# Replacing interface residues in a nanobody against a RelE/ParE family toxin

The target is a RelE/ParE family toxin from a type II toxin-antitoxin system of Bacteroidota.

Target sequence: MADYAFLFVPIAANEYEEAFRWYEEKSVIAADGFIVAVQEAVNAVCTHPERYRNTYKNLRELTLKKYPFNLIYYIDELNKLIIIVSIYHHKRNPRRKYTKKR

Starting nanobody (VHH): QVQLVESGGGSVQAGGSLRLSCAASGYLNSFDSMAWFRQAPGKGDERVAVIRILTRRTNYADSVKGRFTISQDNAKNTVYLQMNSLKPEDTALYYCASTNDPNDDFSNGNWGQGTQVTVSS

The predicted pose of the binder on its target:
Amino acid sequence: MADYAFLFVPIAANEYEEAFRWYEEKSVIAADGFIVAVQEAVNAVCTHPERYRNTYKNLRELTLKKYPFNLIYYIDELNKLIIIVSIYHHKRNPRRKYTKKR
Amino acid sequence: QVQLVESGGGSVQAGGSLRLSCAASGYLNSFDSMAWFRQAPGKGDERVAVIRILTRRTNYADSVKGRFTISQDNAKNTVYLQMNSLKPEDTALYYCASTNDPNDDFSNGNWGQGTQVTVSS
């Protein structure tokens, strides 16, 4: 099984950094744990791209371990990339997670 | 395969400044971290600065703290090393690397070929 590489689109990268900064301001331990949770999720989808649920069009998602966020992605099979389109907090309006551009 | 190309090296007198650039052929948001390394003649590699691309968290070697600054420009897919208050002991081949290893192990990452920095008294 070929490993995929990842790419965060700009909006997803901003969401990640914003969430990280929010945890960092509260607790270094929580911020470090958040990084680990995101890294584990990205590694999981890069290793097993089709294992996680397809929830809207070609988008798939999985929940971060111990953090109230979902990683939303699609598979670019031609380039063997996992395109991460959002790091989405559970308490936000679900419609907003699908209206962002790649 | 992503290519990394360094530029901005040269000769400068002690106390001077240089800014190195590392241009990636791909998107920075596809890497966990990028770093600047240096190798002086007859010495091993030293990791002088690391930036975690997605969070922008930075880390520096003690030998350069307060003098060197790593930064990124995602629009240009470029990482910089601003080097101030340069010393003769900063003379080295400077090269950048990228990695997708979450523990910042650059062993299997992408590496540039380097740019020479020479600091004279």

The site combines a target strand, F6 to F8, with helical surfaces carrying Y16, F20, I35 and Q39. The binder's CDR1 loop lies along the strand, CDR2 mainly meets the helices, and CDR3 reaches target F6 and Q39. Numbering is sequential along each chain and follows no antibody scheme. All structures and effects on binding here are computed predictions, not measurements.

## Trial 1: N29L, R52Q and R57K

Together, N29L, R52Q and R57K are predicted to diminish binding sharply. In the starting design, binder N29 hydrogen-bonds to the backbone of target F8, and binder R57 forms a salt bridge with target D32. Leucine's side chain cannot hydrogen-bond, which may matter, but the variant has no reliable placement to inspect.

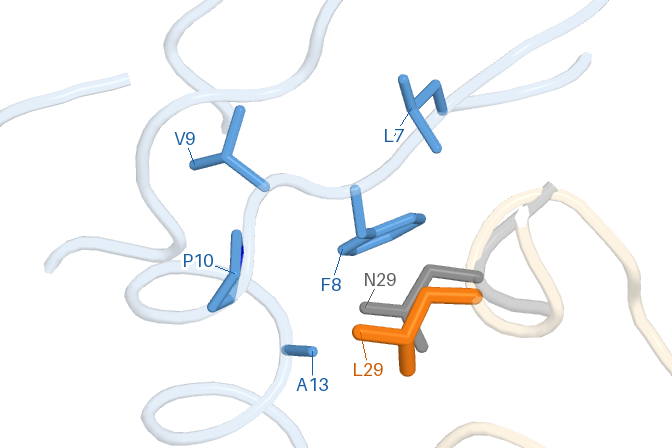
N29L overlaid on the earlier pose near target F8, with the old side chain gray, the new one orange and target residues blue. In every panel, a dashed line is a polar contact in that particular model; the text follows the consensus of the predictions, so the two can differ.

## Trial 2: R52K, L54R and T55S

The combination of R52K, L54R and T55S comes out far behind in the prediction, with its position uncertain. Binder L54 originally rests against target F8 and Y16, and binder T55 against target Y16, F20 and I35. Adding a charge and removing a methyl group could both suit this hydrophobic patch poorly.

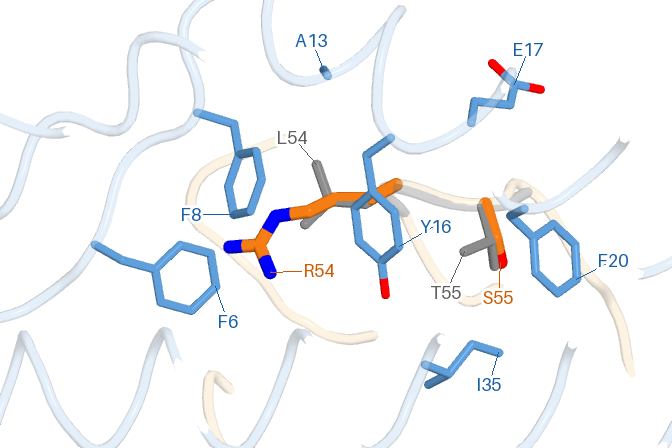
L54R and T55S overlaid on the earlier pose near target F8, Y16 and F20.

## Trial 3: D32N

Binder replacement D32N leaves predicted binding about level. Aspartate and its neutral counterpart asparagine both lie against target F6, so the charge seems unimportant in this setting. The starting design remains the running best.

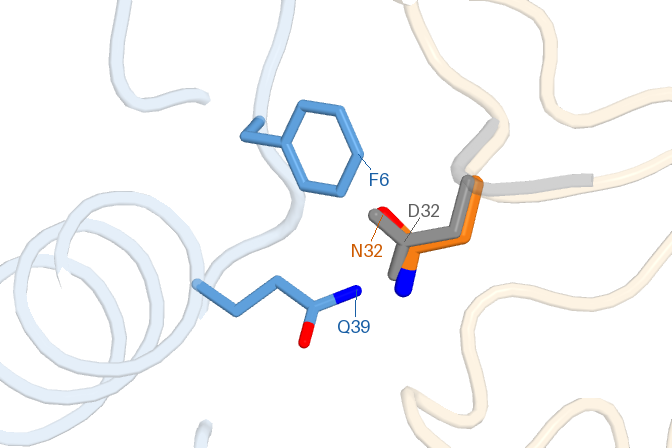
Binder D32N beside target F6 and Q39.

## Trial 4: R52K, T55Q and P102V

R52K, T55Q and P102V are jointly predicted to boost binding, and all three are carried forward. Binder Q55 keeps threonine's packing and backbone hydrogen bond to target R21, while its longer side chain adds a hydrogen bond to target Y16. Binder position 52 trades a glancing contact with target Q39 for packing against I35.

Binder V102 meets target Q39 as proline did, and binder S30 gains a hydrogen bond to the target F6 backbone. The added bonds plausibly help, though no single replacement can take the credit.

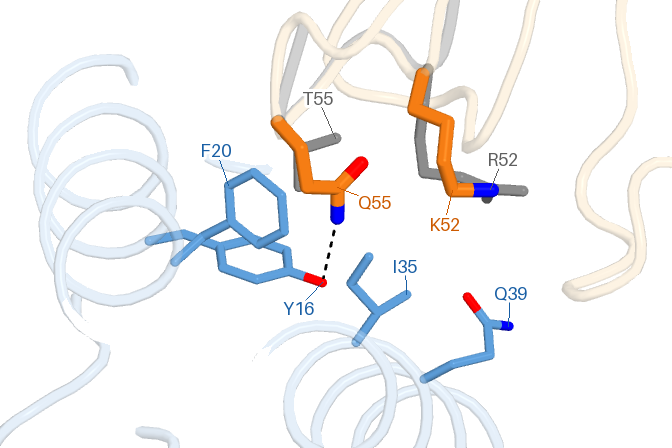
T55Q and R52K among target Y16, F20, I35 and Q39.

## Trial 5: D32N

Tried on the new running best, D32N comes out ahead in the prediction and is kept. Binder D32 here touches target F6 and hydrogen-bonds to target Q39, whereas asparagine packs against both. These contacts do not explain the gain, but the contrast with trial 3 shows that a replacement's effect can depend on the surrounding sequence.

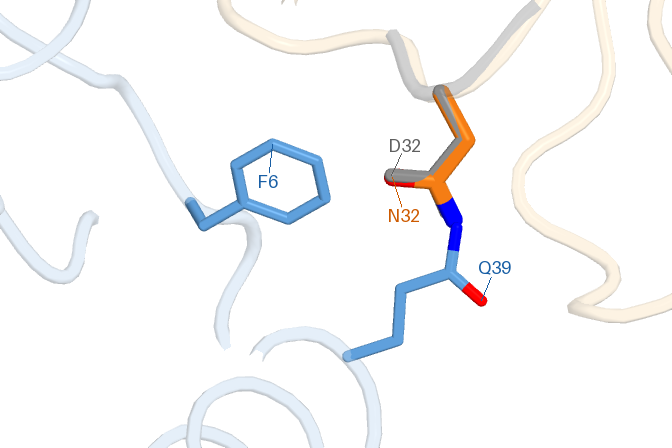
Binder D32N with target F6 and Q39.

## Trial 6: R56L

R56L is predicted to diminish binding. Binder R56 only grazes target E17 and R21, while leucine settles against E17. Closer contact may be a poor trade when it replaces a positive charge near an acidic residue with hydrocarbon.

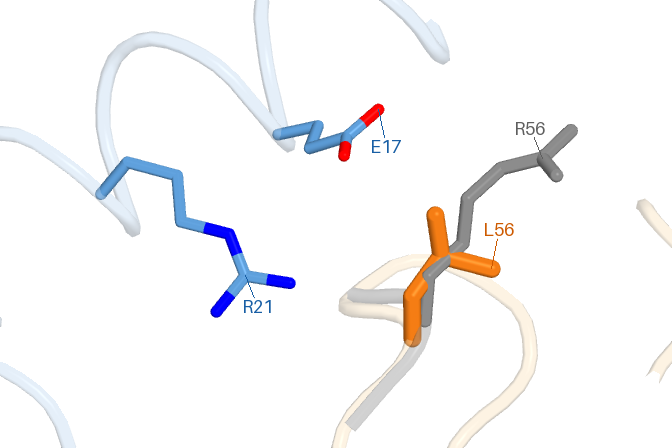
R56L beside target E17 and R21.

## Trial 7: N29M

With N29M, the design falls far behind in the prediction. Both hydrogen bonds to target F8 vanish, and methionine lies against target A13 and E17 as the binder shifts. Binder Y27 and S30 also lose their hold on the strand. Although binder L54 gains helical contacts, the result suggests that asparagine is needed to align CDR1.

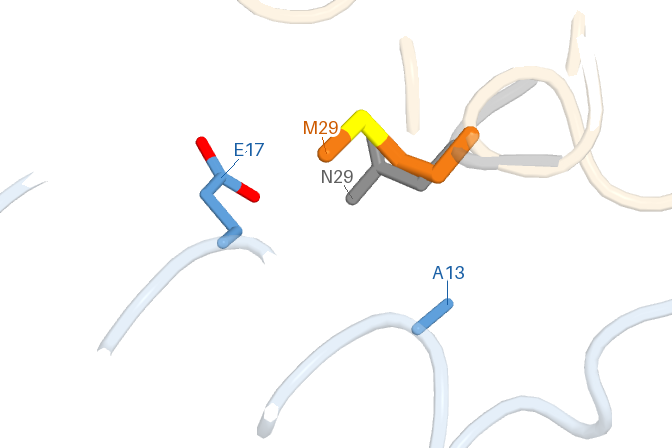
N29M near target A13 and E17, with the old binder overlaid on the new pose.

## Trial 8: S30M

S30M makes little difference to predicted binding and is not kept. Serine's hydrogen bond to the target F6 backbone gives way to methionine packing against target L7, apparently an even exchange.

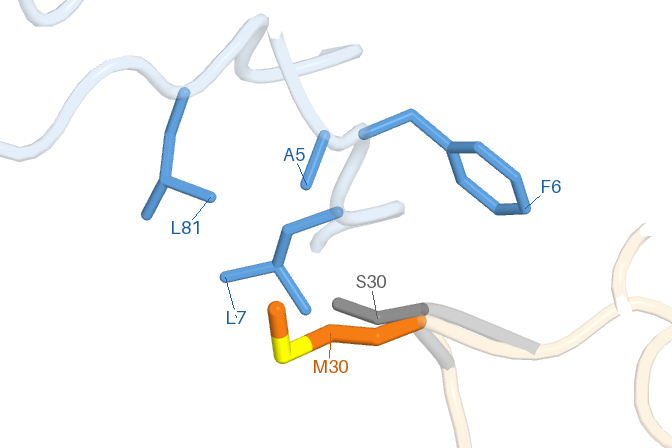
S30M near target F6 and L7.

## Trial 9: N29I, R57F and N100R

The prediction puts N29I, R57F and N100R far behind the running best. The binder sits differently, with its residue 100 leaving target F6 for F20 and a salt bridge with E24. Binder I29 and F57 find no stable partners. One new salt bridge probably cannot replace the lost bonds to target F8 and the two bridges from binder R57 to target E24 and D32.

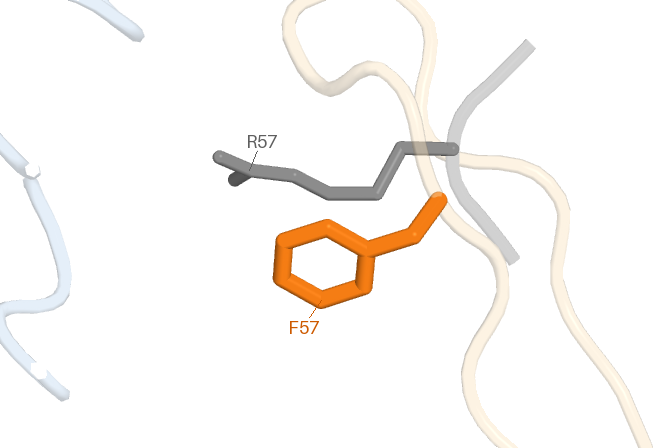
R57F, with the old binder overlaid on the new pose.

## Trial 10: L54F

L54F is predicted to boost binding and joins the running best. Leucine touches target F8 and Y16, while phenylalanine also reaches target F6 and A13. The larger ring seems to fill this aromatic patch better, even though binder Q55 stops packing against target Y16 and keeps only its hydrogen bond there.

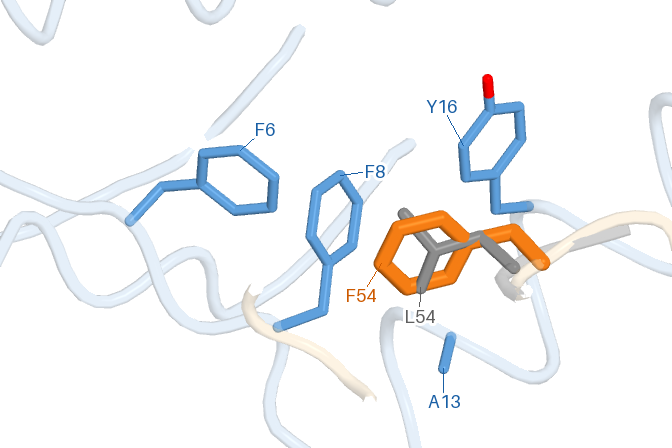
L54F among target F6, F8, A13 and Y16.

## Trial 11: F54Y

F54Y comes out far behind in the prediction. Tyrosine retains target Y16 and picks up I35, but loses F6, F8 and A13. Its extra hydroxyl may be too bulky or too polar to sit comfortably in this patch.

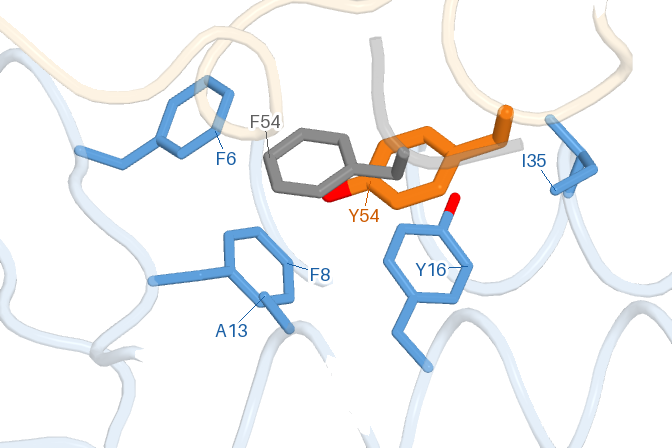
F54Y among target F6, F8, A13, Y16 and I35.

## Trial 12: S30P

S30P is predicted to diminish binding greatly, leaving no dependable pose. Proline cannot supply serine's hydrogen bond to target F6, but methionine gave that up harmlessly in trial 8. Proline's constrained backbone and missing amide hydrogen are therefore likelier causes.

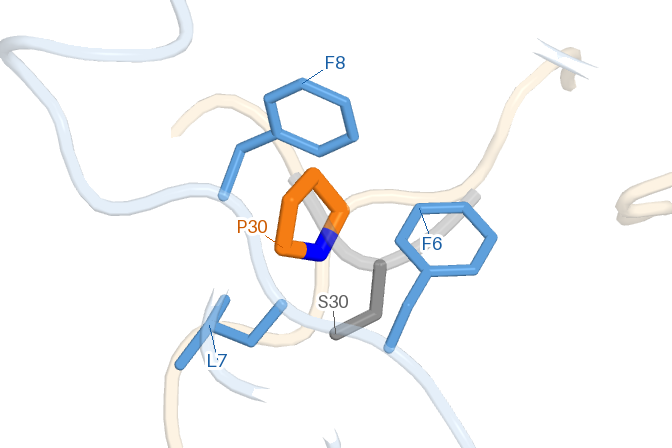
S30P overlaid on the earlier pose beside target F6, L7 and F8.

## Trial 13: Q55N, R57F and V102Y

Combining Q55N, R57F and V102Y leaves the design far behind in the prediction. The shorter amide may not reach target Y16, phenylalanine cannot form salt bridges with target E24 and D32, and tyrosine may crowd target Q39. Without a trustworthy structure, these remain guesses.

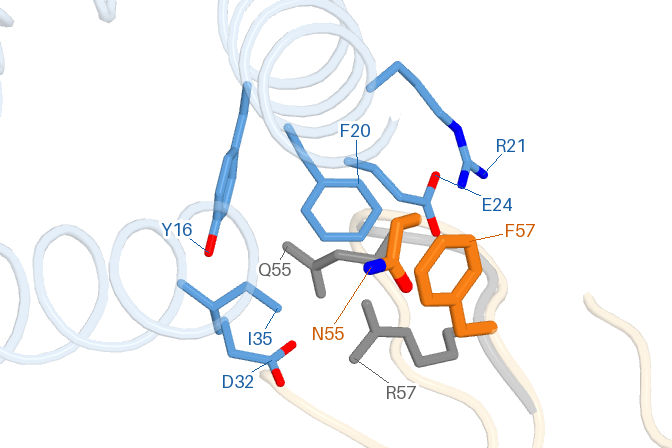
Q55N and R57F overlaid on the earlier pose near target Y16, F20, E24 and D32.

## Trial 14: N29V, F54Y and Q55L

N29V, F54Y and Q55L together are predicted to diminish binding severely. Binder V29 loses the bonds to target F8 and merely brushes the strand, while binder L55 packs without hydrogen-bonding to target Y16. Binder Y27 loses target L7, and the salt bridge to target E24 breaks. New contacts, including a hydrogen bond from binder Y54 to the target F8 backbone, apparently cannot compensate.

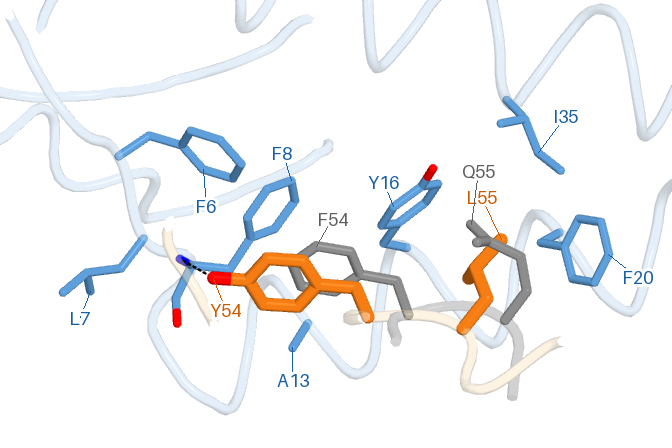
F54Y and Q55L near target F8, Y16, F20 and I35.

## Trial 15: Y27I

Y27I lands far behind in the prediction, and the binder cannot be placed reliably. Tyrosine's only partner is target L7, yet its broad ring may cover that residue or support CDR1 in a way branched isoleucine cannot.

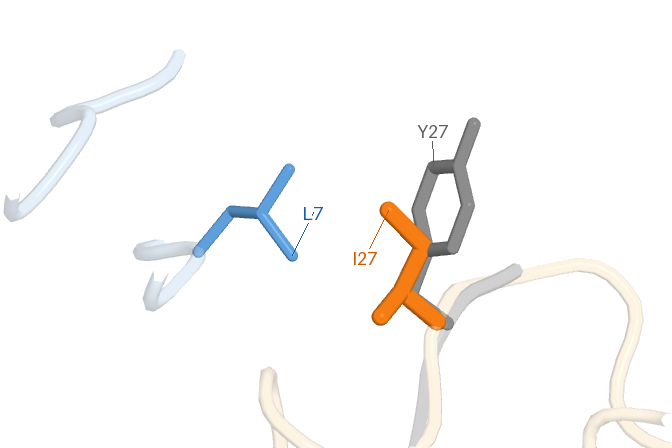
Y27I overlaid on the earlier pose beside target L7.

## Trial 16: K52Q

Predicted binding is essentially unchanged by K52Q, so lysine stays. Both side chains only skim target I35. Binder R57 loses its salt bridge to target E24, suggesting that this particular bridge is dispensable.

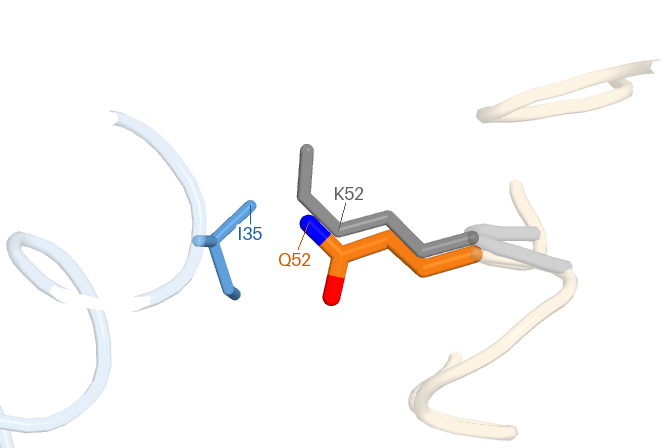
K52Q beside target I35.

## Trial 17: F54T

F54T is predicted to diminish binding steeply, with no convincing pose. Small, polar threonine presumably cannot span target F6, F8, A13 and Y16 as phenylalanine does.

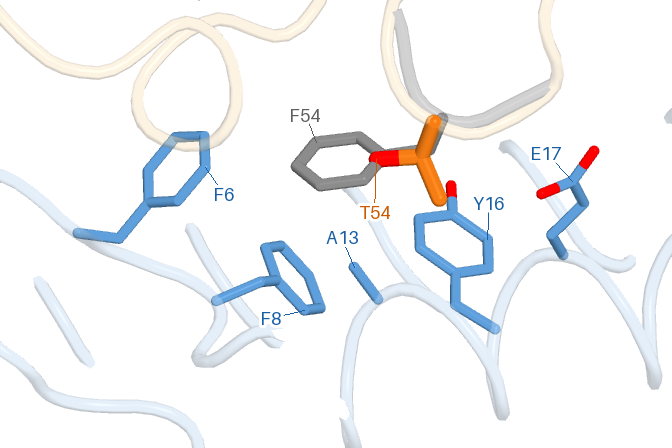
F54T near target F6, F8, A13 and Y16.

## Trial 18: Y27T, F54Y and N100G

The set of Y27T, F54Y and N100G comes out far behind in the prediction, its placement unresolved. It removes the binder's ring at target L7 and a side chain at target F6. F54Y was already costly alone, so the contribution of the other two is unknown.

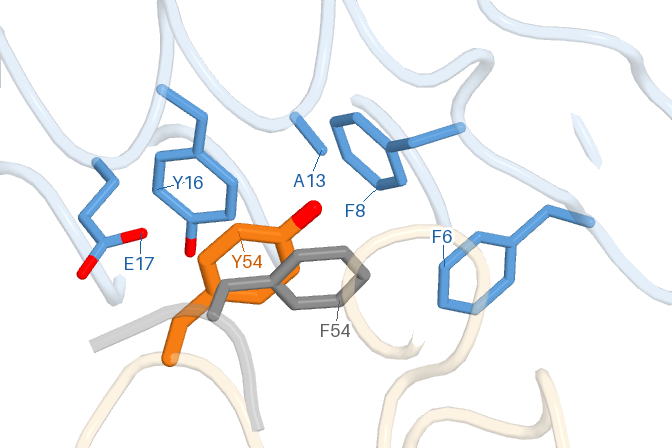
F54Y near target F6, F8, A13 and Y16.

## The resulting design

The overall best is the design from trial 10, which carries D32N, R52K, L54F, T55Q and P102V. It comes out far ahead of the start in the prediction, with a confidently modelled interface.

Final sequence: QVQLVESGGGSVQAGGSLRLSCAASGYLNSFNSMAWFRQAPGKGDERVAVIKIFQRRTNYADSVKGRFTISQDNAKNTVYLQMNSLKPEDTALYYCASTNDVNDDFSNGNWGQGTQVTVSS

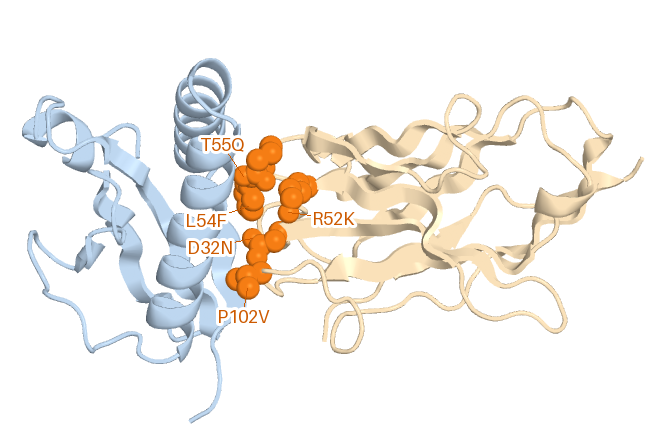
The final complex, with the target pale blue, the binder pale orange and side chains that differ from the start as orange spheres.

## What this target wants from a binder

Along the target strand, the predictions favor binder N29 for hydrogen bonding to the target F8 backbone and binder Y27 for covering target L7. At binder position 54 they favor phenylalanine, a large nonpolar ring, over leucine and especially over tyrosine or threonine.

On the helices, the favored design combines packing with polar contacts: binder Q55 hydrogen-bonds to target Y16, and binder R57 pairs with target acids, although neither position was varied alone. Arginine is preferred to leucine at binder position 56, and asparagine helps at 32 once the trial 4 replacements are present. Binder positions 30 and 52 allow some variation.

The predictions argue against hydrophobic replacements at binder position 29, proline at 30, loss of the ring at 27, and polar or charged groups at 54.